# Designing a minibinder against a Bordetella pertussis metallophosphoesterase

Our target is a metallophosphoesterase from Bordetella pertussis.

Target sequence: MAPNLQYPAFLRLPRNPAGRDFAVGDIHGHFSRLEQALDECGFDPRRDRLLSVGDLIDRGPDSEAAVQWLAHPWFYAVQGNHEDYAIRHVRTGLVDQDNWRSYGGGWFLDAAPERQRAWAGAFAALPVVIEVATQAGPVGLLHADCPVRDWSRLEYFLQARPKRARSVCQWSRERLASGDARGVDGIRAVVAGHTPVSEPVVLGNVYHIDTQGWRPPARRPRAAELERRGADPARQGDGLGRGAAVRG

Starting binder: MLTPEQLAKAREVARRILERRGERLNPDNLTDAVLAEILGFVDEGMTVEEAVELVFSILPPGLIFKNAA

Backbone model:
Amino acid sequence: MAPNLQYPAFLRLPRNPAGRDFAVGDIHGHFSRLEQALDECGFDPRRDRLLSVGDLIDRGPDSEAAVQWLAHPWFYAVQGNHEDYAIRHVRTGLVDQDNWRSYGGGWFLDAAPERQRAWAGAFAALPVVIEVATQAGPVGLLHADCPVRDWSRLEYFLQARPKRARSVCQWSRERLASGDARGVDGIRAVVAGHTPVSEPVVLGNVYHIDTQGWRPPARRPRAAELERRGADPARQGDGLGRGAAVRG
Amino acid sequence: MLTPEQLAKAREVARRILERRGERLNPDNLTDAVLAEILGFVDEGMTVEEAVELVFSILPPGLIFKNAA
Repeated sequence: MAPNLQYPAFLRLPRNPAGRDFAVGDIHGHFSRLEQALDECGFDPRRDRLLSVGDLIDRGPDSEAAVQWLAHPWFYAVQGNHEDYAIRHVRTGLVDQDNWRSYGGGWFLDAAPERQRAWAGAFAALPVVIEVATQAGPVGLLHADCPVRDWSRLEYFLQARPKRARSVCQWSRERLASGDARGVDGIRAVVAGHTPVSEPVVLGNVYHIDTQGWRPPARRPRAAELERRGADPARQGDGLGRGAAVRG
Repeated sequence: MLTPEQLAKAREVARRILERRGERLNPDNLTDAVLAEILGFVDEGMTVEEAVELVFSILPPGLIFKNAA
């Protein structure tokens, strides 16, 4: 994404004519593991795009790398709840610091205030939702959950009820907790992180891809190709049911 | 800020949720961060009850209560 640019809360990306689009679950500072995952899928930064569901920071060894990654024109991210913690800390001070440390916020909290402001400014510039055009239809990306049943209402809801809409987008666990398989109308697929799963979980057209690649030992953030879904789900393993239905 | 009546209602709703879930937390110990969150939802047009229900559905107990583990 371009540095020092404020994105709208709802960002639309055109189809990638040059290459593939990949989604990745929560990274939590494990950018070296992410590099390994991109190498394994043959990611080409000249042609391909990587779209993160947020939670770039906290817990892992290198949360500071998030700002360098956001400078890559091929890397896109939404705000996760950990980015929201950092933004709230700088803007309001109304954050339980001991609680946030227990969730891996120490690297941020221990830094000088001017560094905190710079990081929070970079995170606040990120969208809350990305809709990416694909040949098989648009795919939505957000951190946690979609606050509407019909995707066509989401942009207006973010504008009209921004606090409520953002809170659900970044923090909700209700879809997975209830097993709600109704999905989201008006979109090919929605890709979300936030709630840890051992393998990708699909509820309707909502793909929960926080496979804990950031958690020791030995897991990597998974990159899943948005355009491709083969005829053999066992051979695909990408966690996007209809997200890769077409080879182009 | 929440009015005294709104705060009392927020604590009443929190008590009912805690009882429903079988949790032993004290509704008088809602953090200042959570009270600010509830106010923001109320300012957007939610009732106090709706705002408290939403907070409990999206935030972990450690963010809701001062003394939660």

None of these binders has been made or tested; all structures and binding effects are computed predictions.

## Variant 1

We begin with p.Gly40Leu and p.Pro60Ser, predicted to bind far worse than the starting design, our first template. The original glycine grazes target Lys163, and the proline grazes target Tyr103 and Trp171. Leucine might crowd the interface, but the variant has no reliable placement to confirm that.

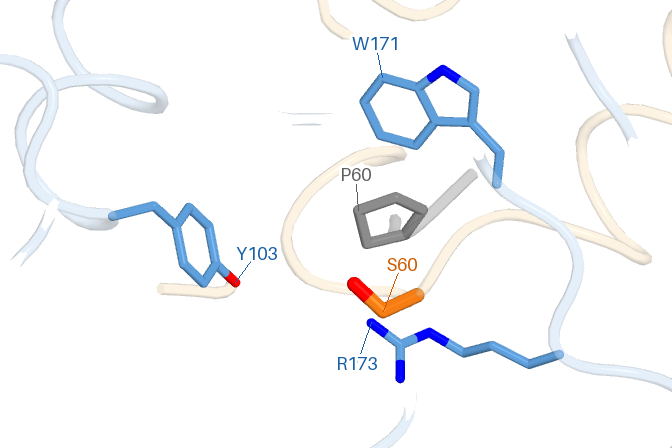
Here is p.Pro60Ser, old side chain gray and new orange, with target Tyr103, Trp171 and Arg173 in blue. Throughout, dashed lines are the polar contacts of just the one model drawn; some don't hold up in repeat predictions, and the text doesn't count them.

## Variant 2

For p.Asp28Glu with p.Leu63Ser, the predicted outcome against the template is a loss. Binder position 28 makes no lasting contact either way. Loop residue Leu63 rests against target Tyr85, Asn99 and Trp171, whereas serine keeps only Asn99, so lost aromatic packing may be the cost.

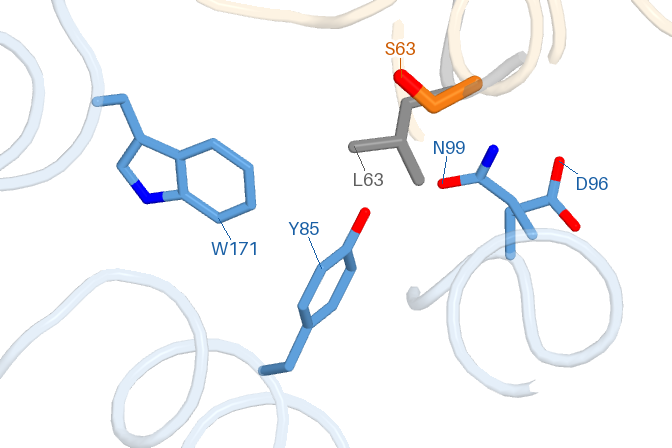
We see p.Leu63Ser with target Tyr85, Asp96, Asn99 and Trp171.

## Variant 3

With p.Glu44Asp and p.Val48Ile, the modelled complex weakens sharply and has no dependable arrangement. In the template, Val48 is off the interface, while Glu44 hydrogen-bonds to the target backbone at Lys163 and Arg164. We cannot tell which mutation matters.

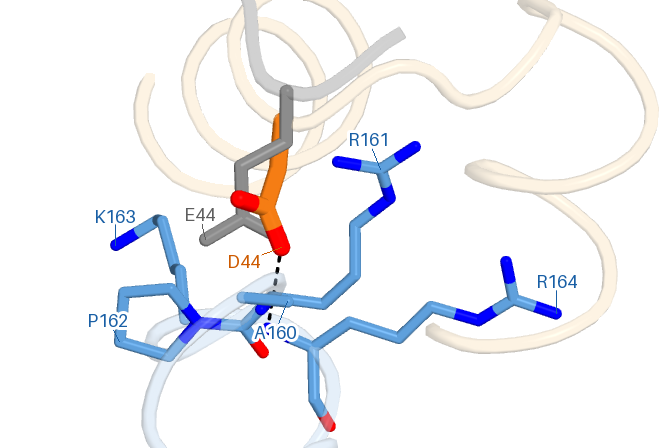
This is p.Glu44Asp beside target Ala160 through Arg164.

## Variant 4

Next, p.Leu54Phe and p.Ser57Ala are predicted to stabilize the complex greatly. On binder helix 3, Leu54 only brushes target Arg164 and Val168; phenylalanine packs against both and against Ser167, which binder Phe41 releases. Binder position 57 still skims target Glu174. The larger ring plausibly fills spare room, though the mutations are not separated. Both enter the template.

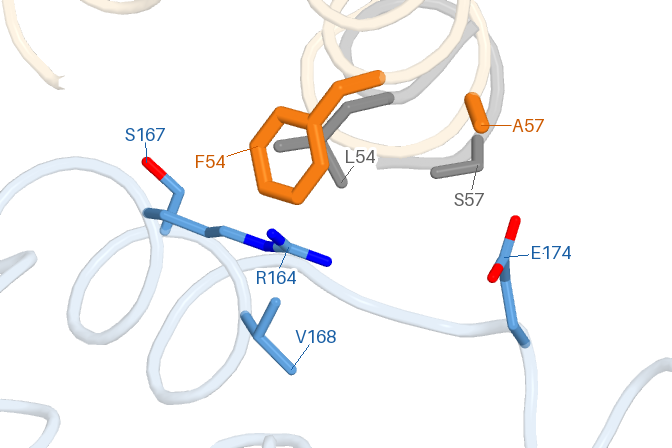
Here are p.Leu54Phe and p.Ser57Ala with target Arg164, Ser167, Val168 and Glu174.

## Variant 5

Now p.Ala33Ile, p.Gly62Gln and p.Phe65Val: predicted binding deteriorates versus the template. Isoleucine extends packing from target Leu94 to Val95 and Asp96. However, binder positions 62 and 65 lose their faint contacts, and binder Glu44 loses a backbone hydrogen bond with target Arg161. Those losses may outweigh the added packing.

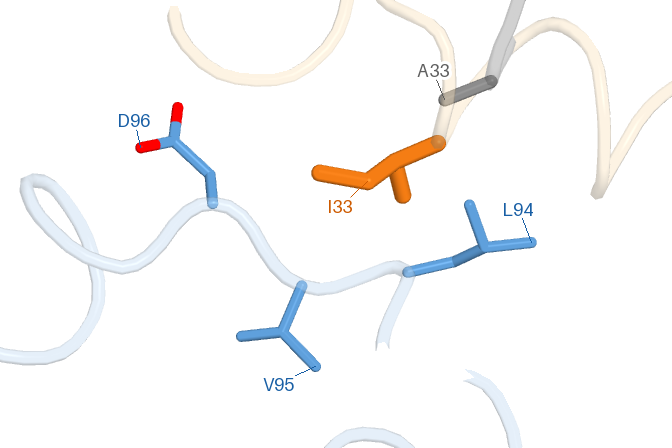
We see p.Ala33Ile with target Leu94, Val95 and Asp96.

## Variant 6

For p.Ile58Gln and p.Lys66Tyr, the prediction is greatly reduced binding. Binder Ile58 nestles against target Ser167, Trp171, Ser172 and Glu174; glutamine only skims this area, and the binder moves. Binder position 66 stays marginal. A flexible amide probably replaces the branched hydrocarbon poorly.

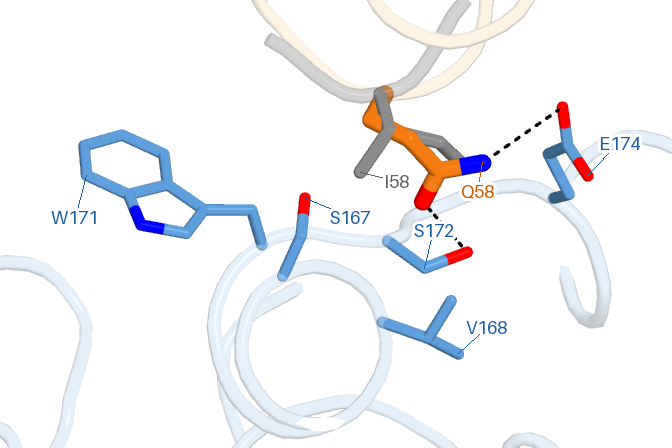
This is p.Ile58Gln with target Ser167, Val168, Trp171, Ser172 and Glu174.

## Variant 7

The binder carrying p.Asp28Glu, p.Val55Leu and p.Leu63Glu outperforms the template in predicted binding. Its positions 28 and 55 stay off the interface. Position 63 gives up a backbone hydrogen bond with target Tyr85, keeps Trp171, and gains Tyr103 packing and an Arg173 salt bridge. Glutamate may suit this spot because its methylenes can lie against rings while its charge meets arginine.

The binder also resettles: its Ile58 forms a backbone-to-backbone hydrogen bond with target Arg173, and its Thr31 and Phe41 pick up target Asp96 and Ser167, respectively. Its Ala33 leaves target Leu94, and its Phe54 leaves target Ser167. All three mutations join the template.

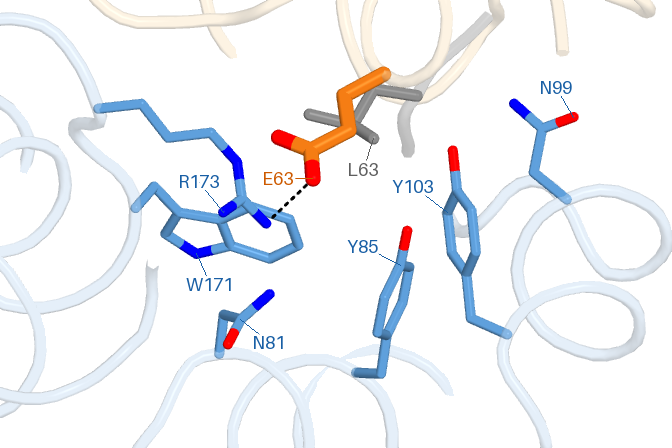
Here is p.Leu63Glu with target Tyr85, Tyr103, Trp171 and Arg173 among its neighbours.

## Variant 8

Against this template, p.Thr31Tyr with p.Ala33Ile gives a large predicted loss. Isoleucine spreads from target Val95 to Leu94 and Asp96, but tyrosine abandons threonine's Asp96 contact. The binder shifts, perhaps from the added bulk. Its Gly62 loses backbone hydrogen bonds to target Asn99 and Tyr103, and its Glu63 leaves Tyr103.

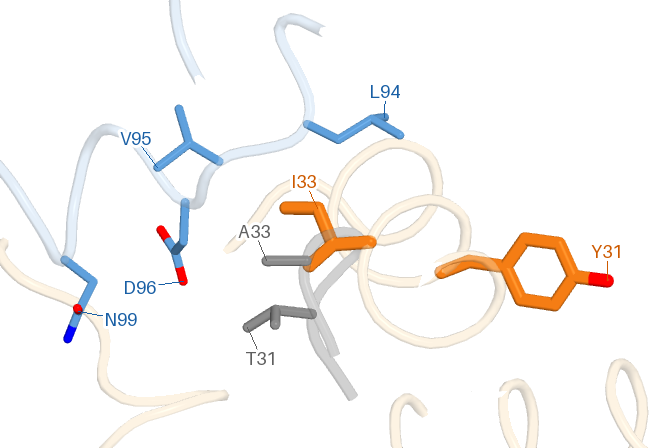
We see p.Ala33Ile and p.Thr31Tyr with target Leu94, Val95, Asp96 and Asn99.

## Variant 9

With p.Glu37Gln and p.Phe54Asp, the computed complex weakens greatly. Neutral glutamine forfeits helix 2's salt bridge to target Arg88. Aspartate gains one to target Arg164 but sacrifices the ring's packing on Arg164 and Val168, and binder Glu63 leaves target Tyr103. The new charge pair apparently cannot cover those losses.

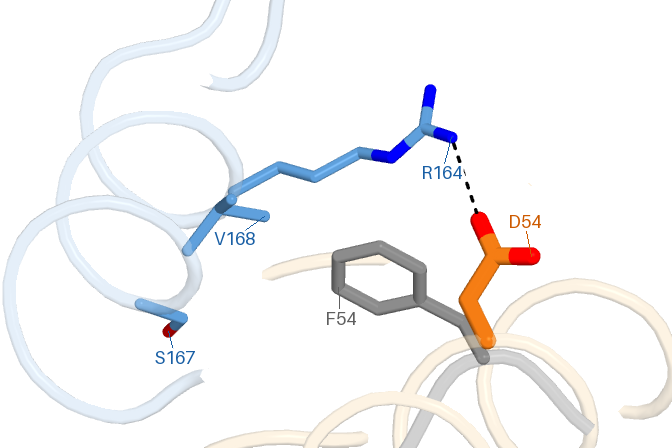
This is p.Phe54Asp with target Arg164, Ser167 and Val168.

## Variant 10

Together, p.Ile58Val, p.Pro60Asn and p.Glu63Arg are expected to destabilize the complex severely. All three template residues engage target Arg173, through a backbone hydrogen bond, packing and a salt bridge, respectively. Those interactions vanish as the binder moves, along with its packing on target Trp171, despite new contacts elsewhere. Repulsion between the arginines may contribute.

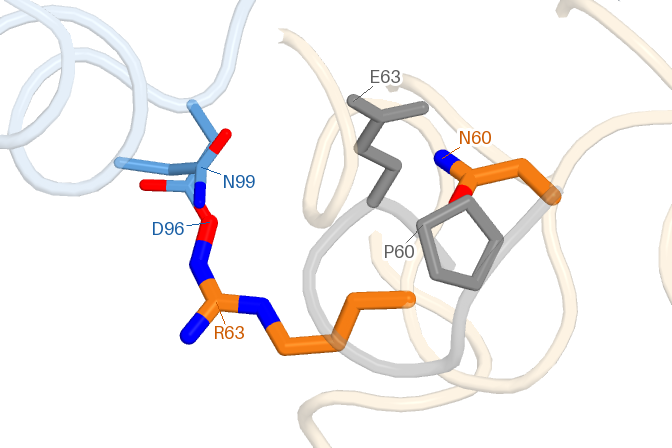
Here are p.Glu63Arg and p.Pro60Asn with target Asp96 and Asn99, the template overlaid on the new pose.

## Variant 11

Take p.Ala36Tyr and p.Glu44Asp: predicted binding falls far below the template's. Tyrosine turns a glancing contact with target Leu94 into packing on Thr92 and Leu94, and aspartate keeps glutamate's hydrogen bonds. These local contacts don't explain the result. The cost may lie farther away, where binder Thr31 leaves target Asp96 and backbone hydrogen bonds to target Arg173 and Tyr103 disappear.

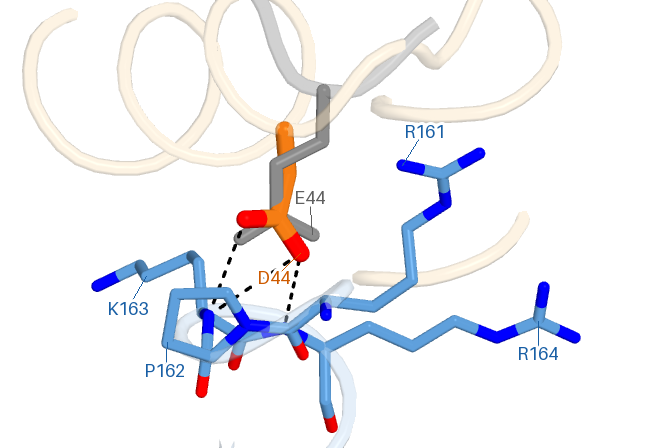
We see p.Glu44Asp with target Arg161, Pro162, Lys163 and Arg164.

## Variant 12

For p.Ala33Asn and p.Ala57Gly, the prediction is much weaker binding. Asparagine loses alanine's contact with target Val95. Binder position 57, formerly near target Glu174, makes a backbone hydrogen bond to Asn99 as the binder moves, while binder Gly62 loses its hydrogen bonds. Both replacements favor helices less than alanine does, which may matter.

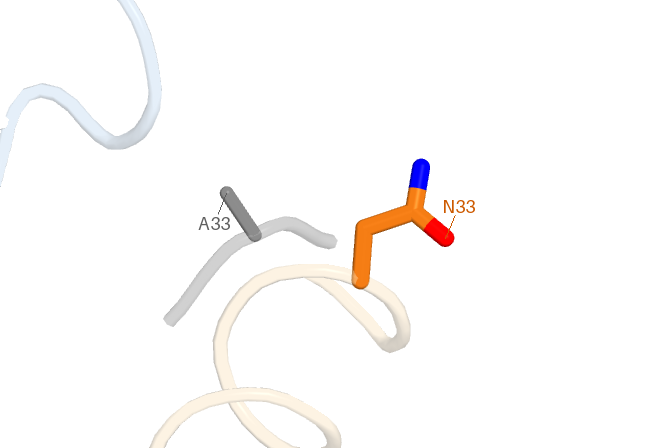
This is p.Ala33Asn, the template overlaid on the new pose, with no target residue near enough to draw.

## Variant 13

The binder carrying p.Ile58Thr and p.Phe65Trp is predicted to fall well short of the template. Threonine still packs against target Ser167 and Ser172 but lacks the Arg173 backbone bond; tryptophan, like phenylalanine, makes only glancing contacts. The binder shifts and loses a hydrogen bond to target Tyr103, suggesting that its Ile58 helps position the following loop.

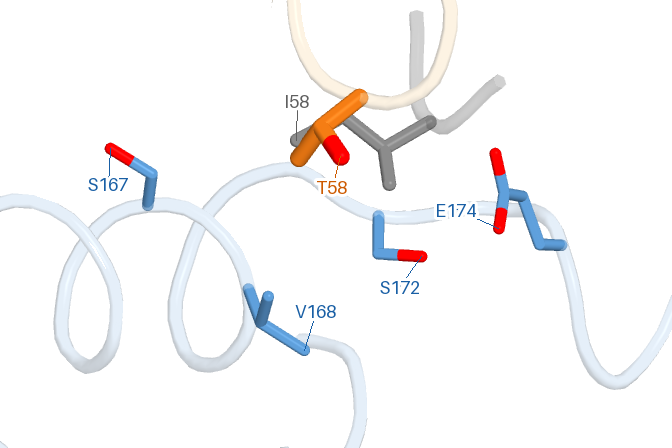
Here is p.Ile58Thr with target Ser167, Val168, Ser172 and Glu174.

## Variant 14

For p.Ala36Asp, p.Phe54Leu and p.Ile58Glu, the computed outcome is a heavy loss, with no trustworthy placement. In the template, Ala36 brushes target Leu94, while Phe54 and Ile58 cover target Arg164, Val168, Ser167 and Ser172. Removing the ring and adding charge probably undermines that packing.

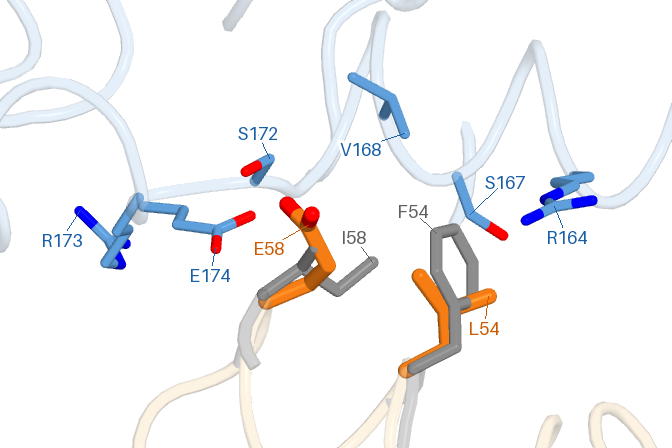
We see p.Ile58Glu and p.Phe54Leu overlaid on the template's pose, with target residues including Arg164, Ser167, Val168 and Ser172.

## Variant 15

With p.Gly40Gln, p.Glu44Asp and p.Phe65Thr, the modelled complex weakens drastically. The template's Gly40 and Glu44 adjoin target Lys163, and its Phe65 skims target Asn99; the new contacts cannot be assigned. Since variant 11 still docks with Asp44, crowding at binder position 40 is a reasonable but unproven suspect.

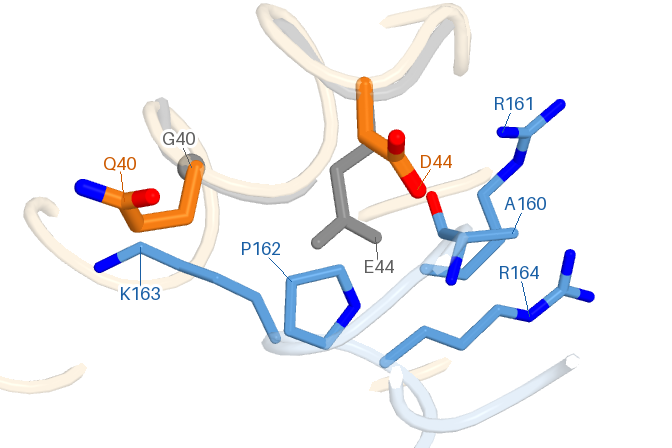
Here are p.Glu44Asp and p.Gly40Gln overlaid on the template's pose, beside target Ala160 through Arg164.

## Variant 16

Next, p.Phe41Gln, p.Glu44Tyr and p.Glu63Asn are predicted to destabilize the complex greatly, leaving its geometry uncertain. The template's Phe41 and Glu44 hold target Lys163 and Arg164, while its Glu63 pairs with target Arg173. Removing both acids may loosen two positively charged sites at once.

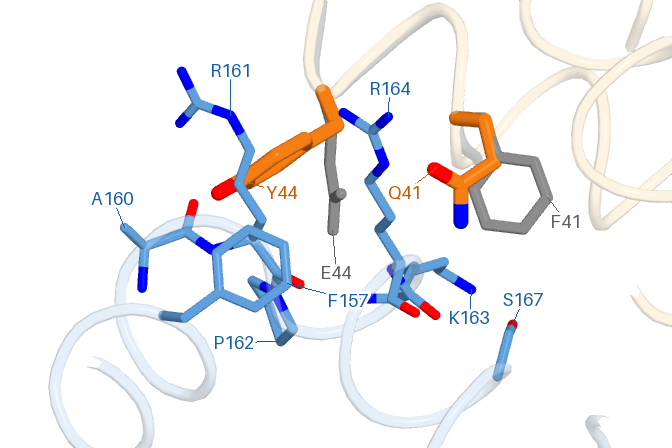
We see p.Glu44Tyr and p.Phe41Gln overlaid on the template's pose, with target residues including Arg161, Lys163, Arg164 and Ser167.

## Variant 17

Now p.Phe41Leu, p.Leu59Phe and p.Lys66Leu: expected binding deteriorates steeply. Binder position 41 keeps target Lys163 and Arg164 but drops Ser167, position 59 keeps target Trp171, and position 66 remains peripheral. The larger effect may come from the binder's shift, which separates its Thr31, Gly62 and Glu63 from target Asp96, Tyr103 and Trp171, respectively.

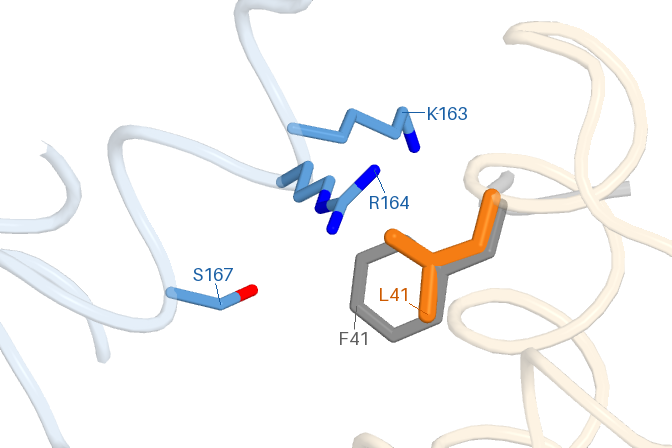
This is p.Phe41Leu with target Lys163, Arg164 and Ser167.

## What the predictions favor

The best design is variant 7, predicted to bind far better than the start. It carries p.Asp28Glu, p.Leu54Phe, p.Val55Leu, p.Ser57Ala and p.Leu63Glu.

Final binder: MLTPEQLAKAREVARRILERRGERLNPENLTDAVLAEILGFVDEGMTVEEAVEFLFAILPPGEIFKNAA

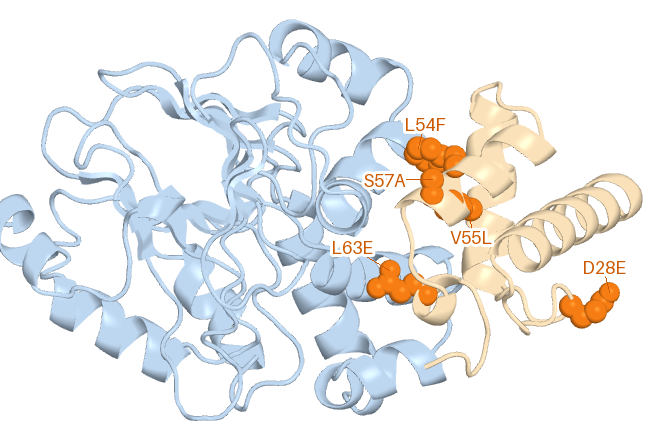
The whole complex has the target pale blue, the binder pale orange, and side chains changed from the start as orange spheres.

Every variant combines mutations, so single-position preferences are inferences. On binder helix 2, the predictions favor acids and a ring facing the target's basic residues: Glu37 pairs with target Arg88, while Phe41 packs against target Lys163 and Arg164 and Glu44 hydrogen-bonds to their backbone. On helix 3, they favor hydrophobic packing, with aromatic Phe54 against target Arg164 and Val168, and branched Ile58 against target Ser167 and Ser172.

In the binder's following loop, they favor Leu59 on target Trp171, Pro60 on target Arg173, Gly62 bonding to target Asn99 and Tyr103, and Glu63 combining packing against target rings with the Arg173 salt bridge.

They argue for keeping binder positions 31, 33, 36 and 40 small, and against polar replacements at 54 or 58, shortening Glu44, or a positive charge at 63. Above all, they disfavor adding a local contact at the expense of the loop's hydrogen bonds.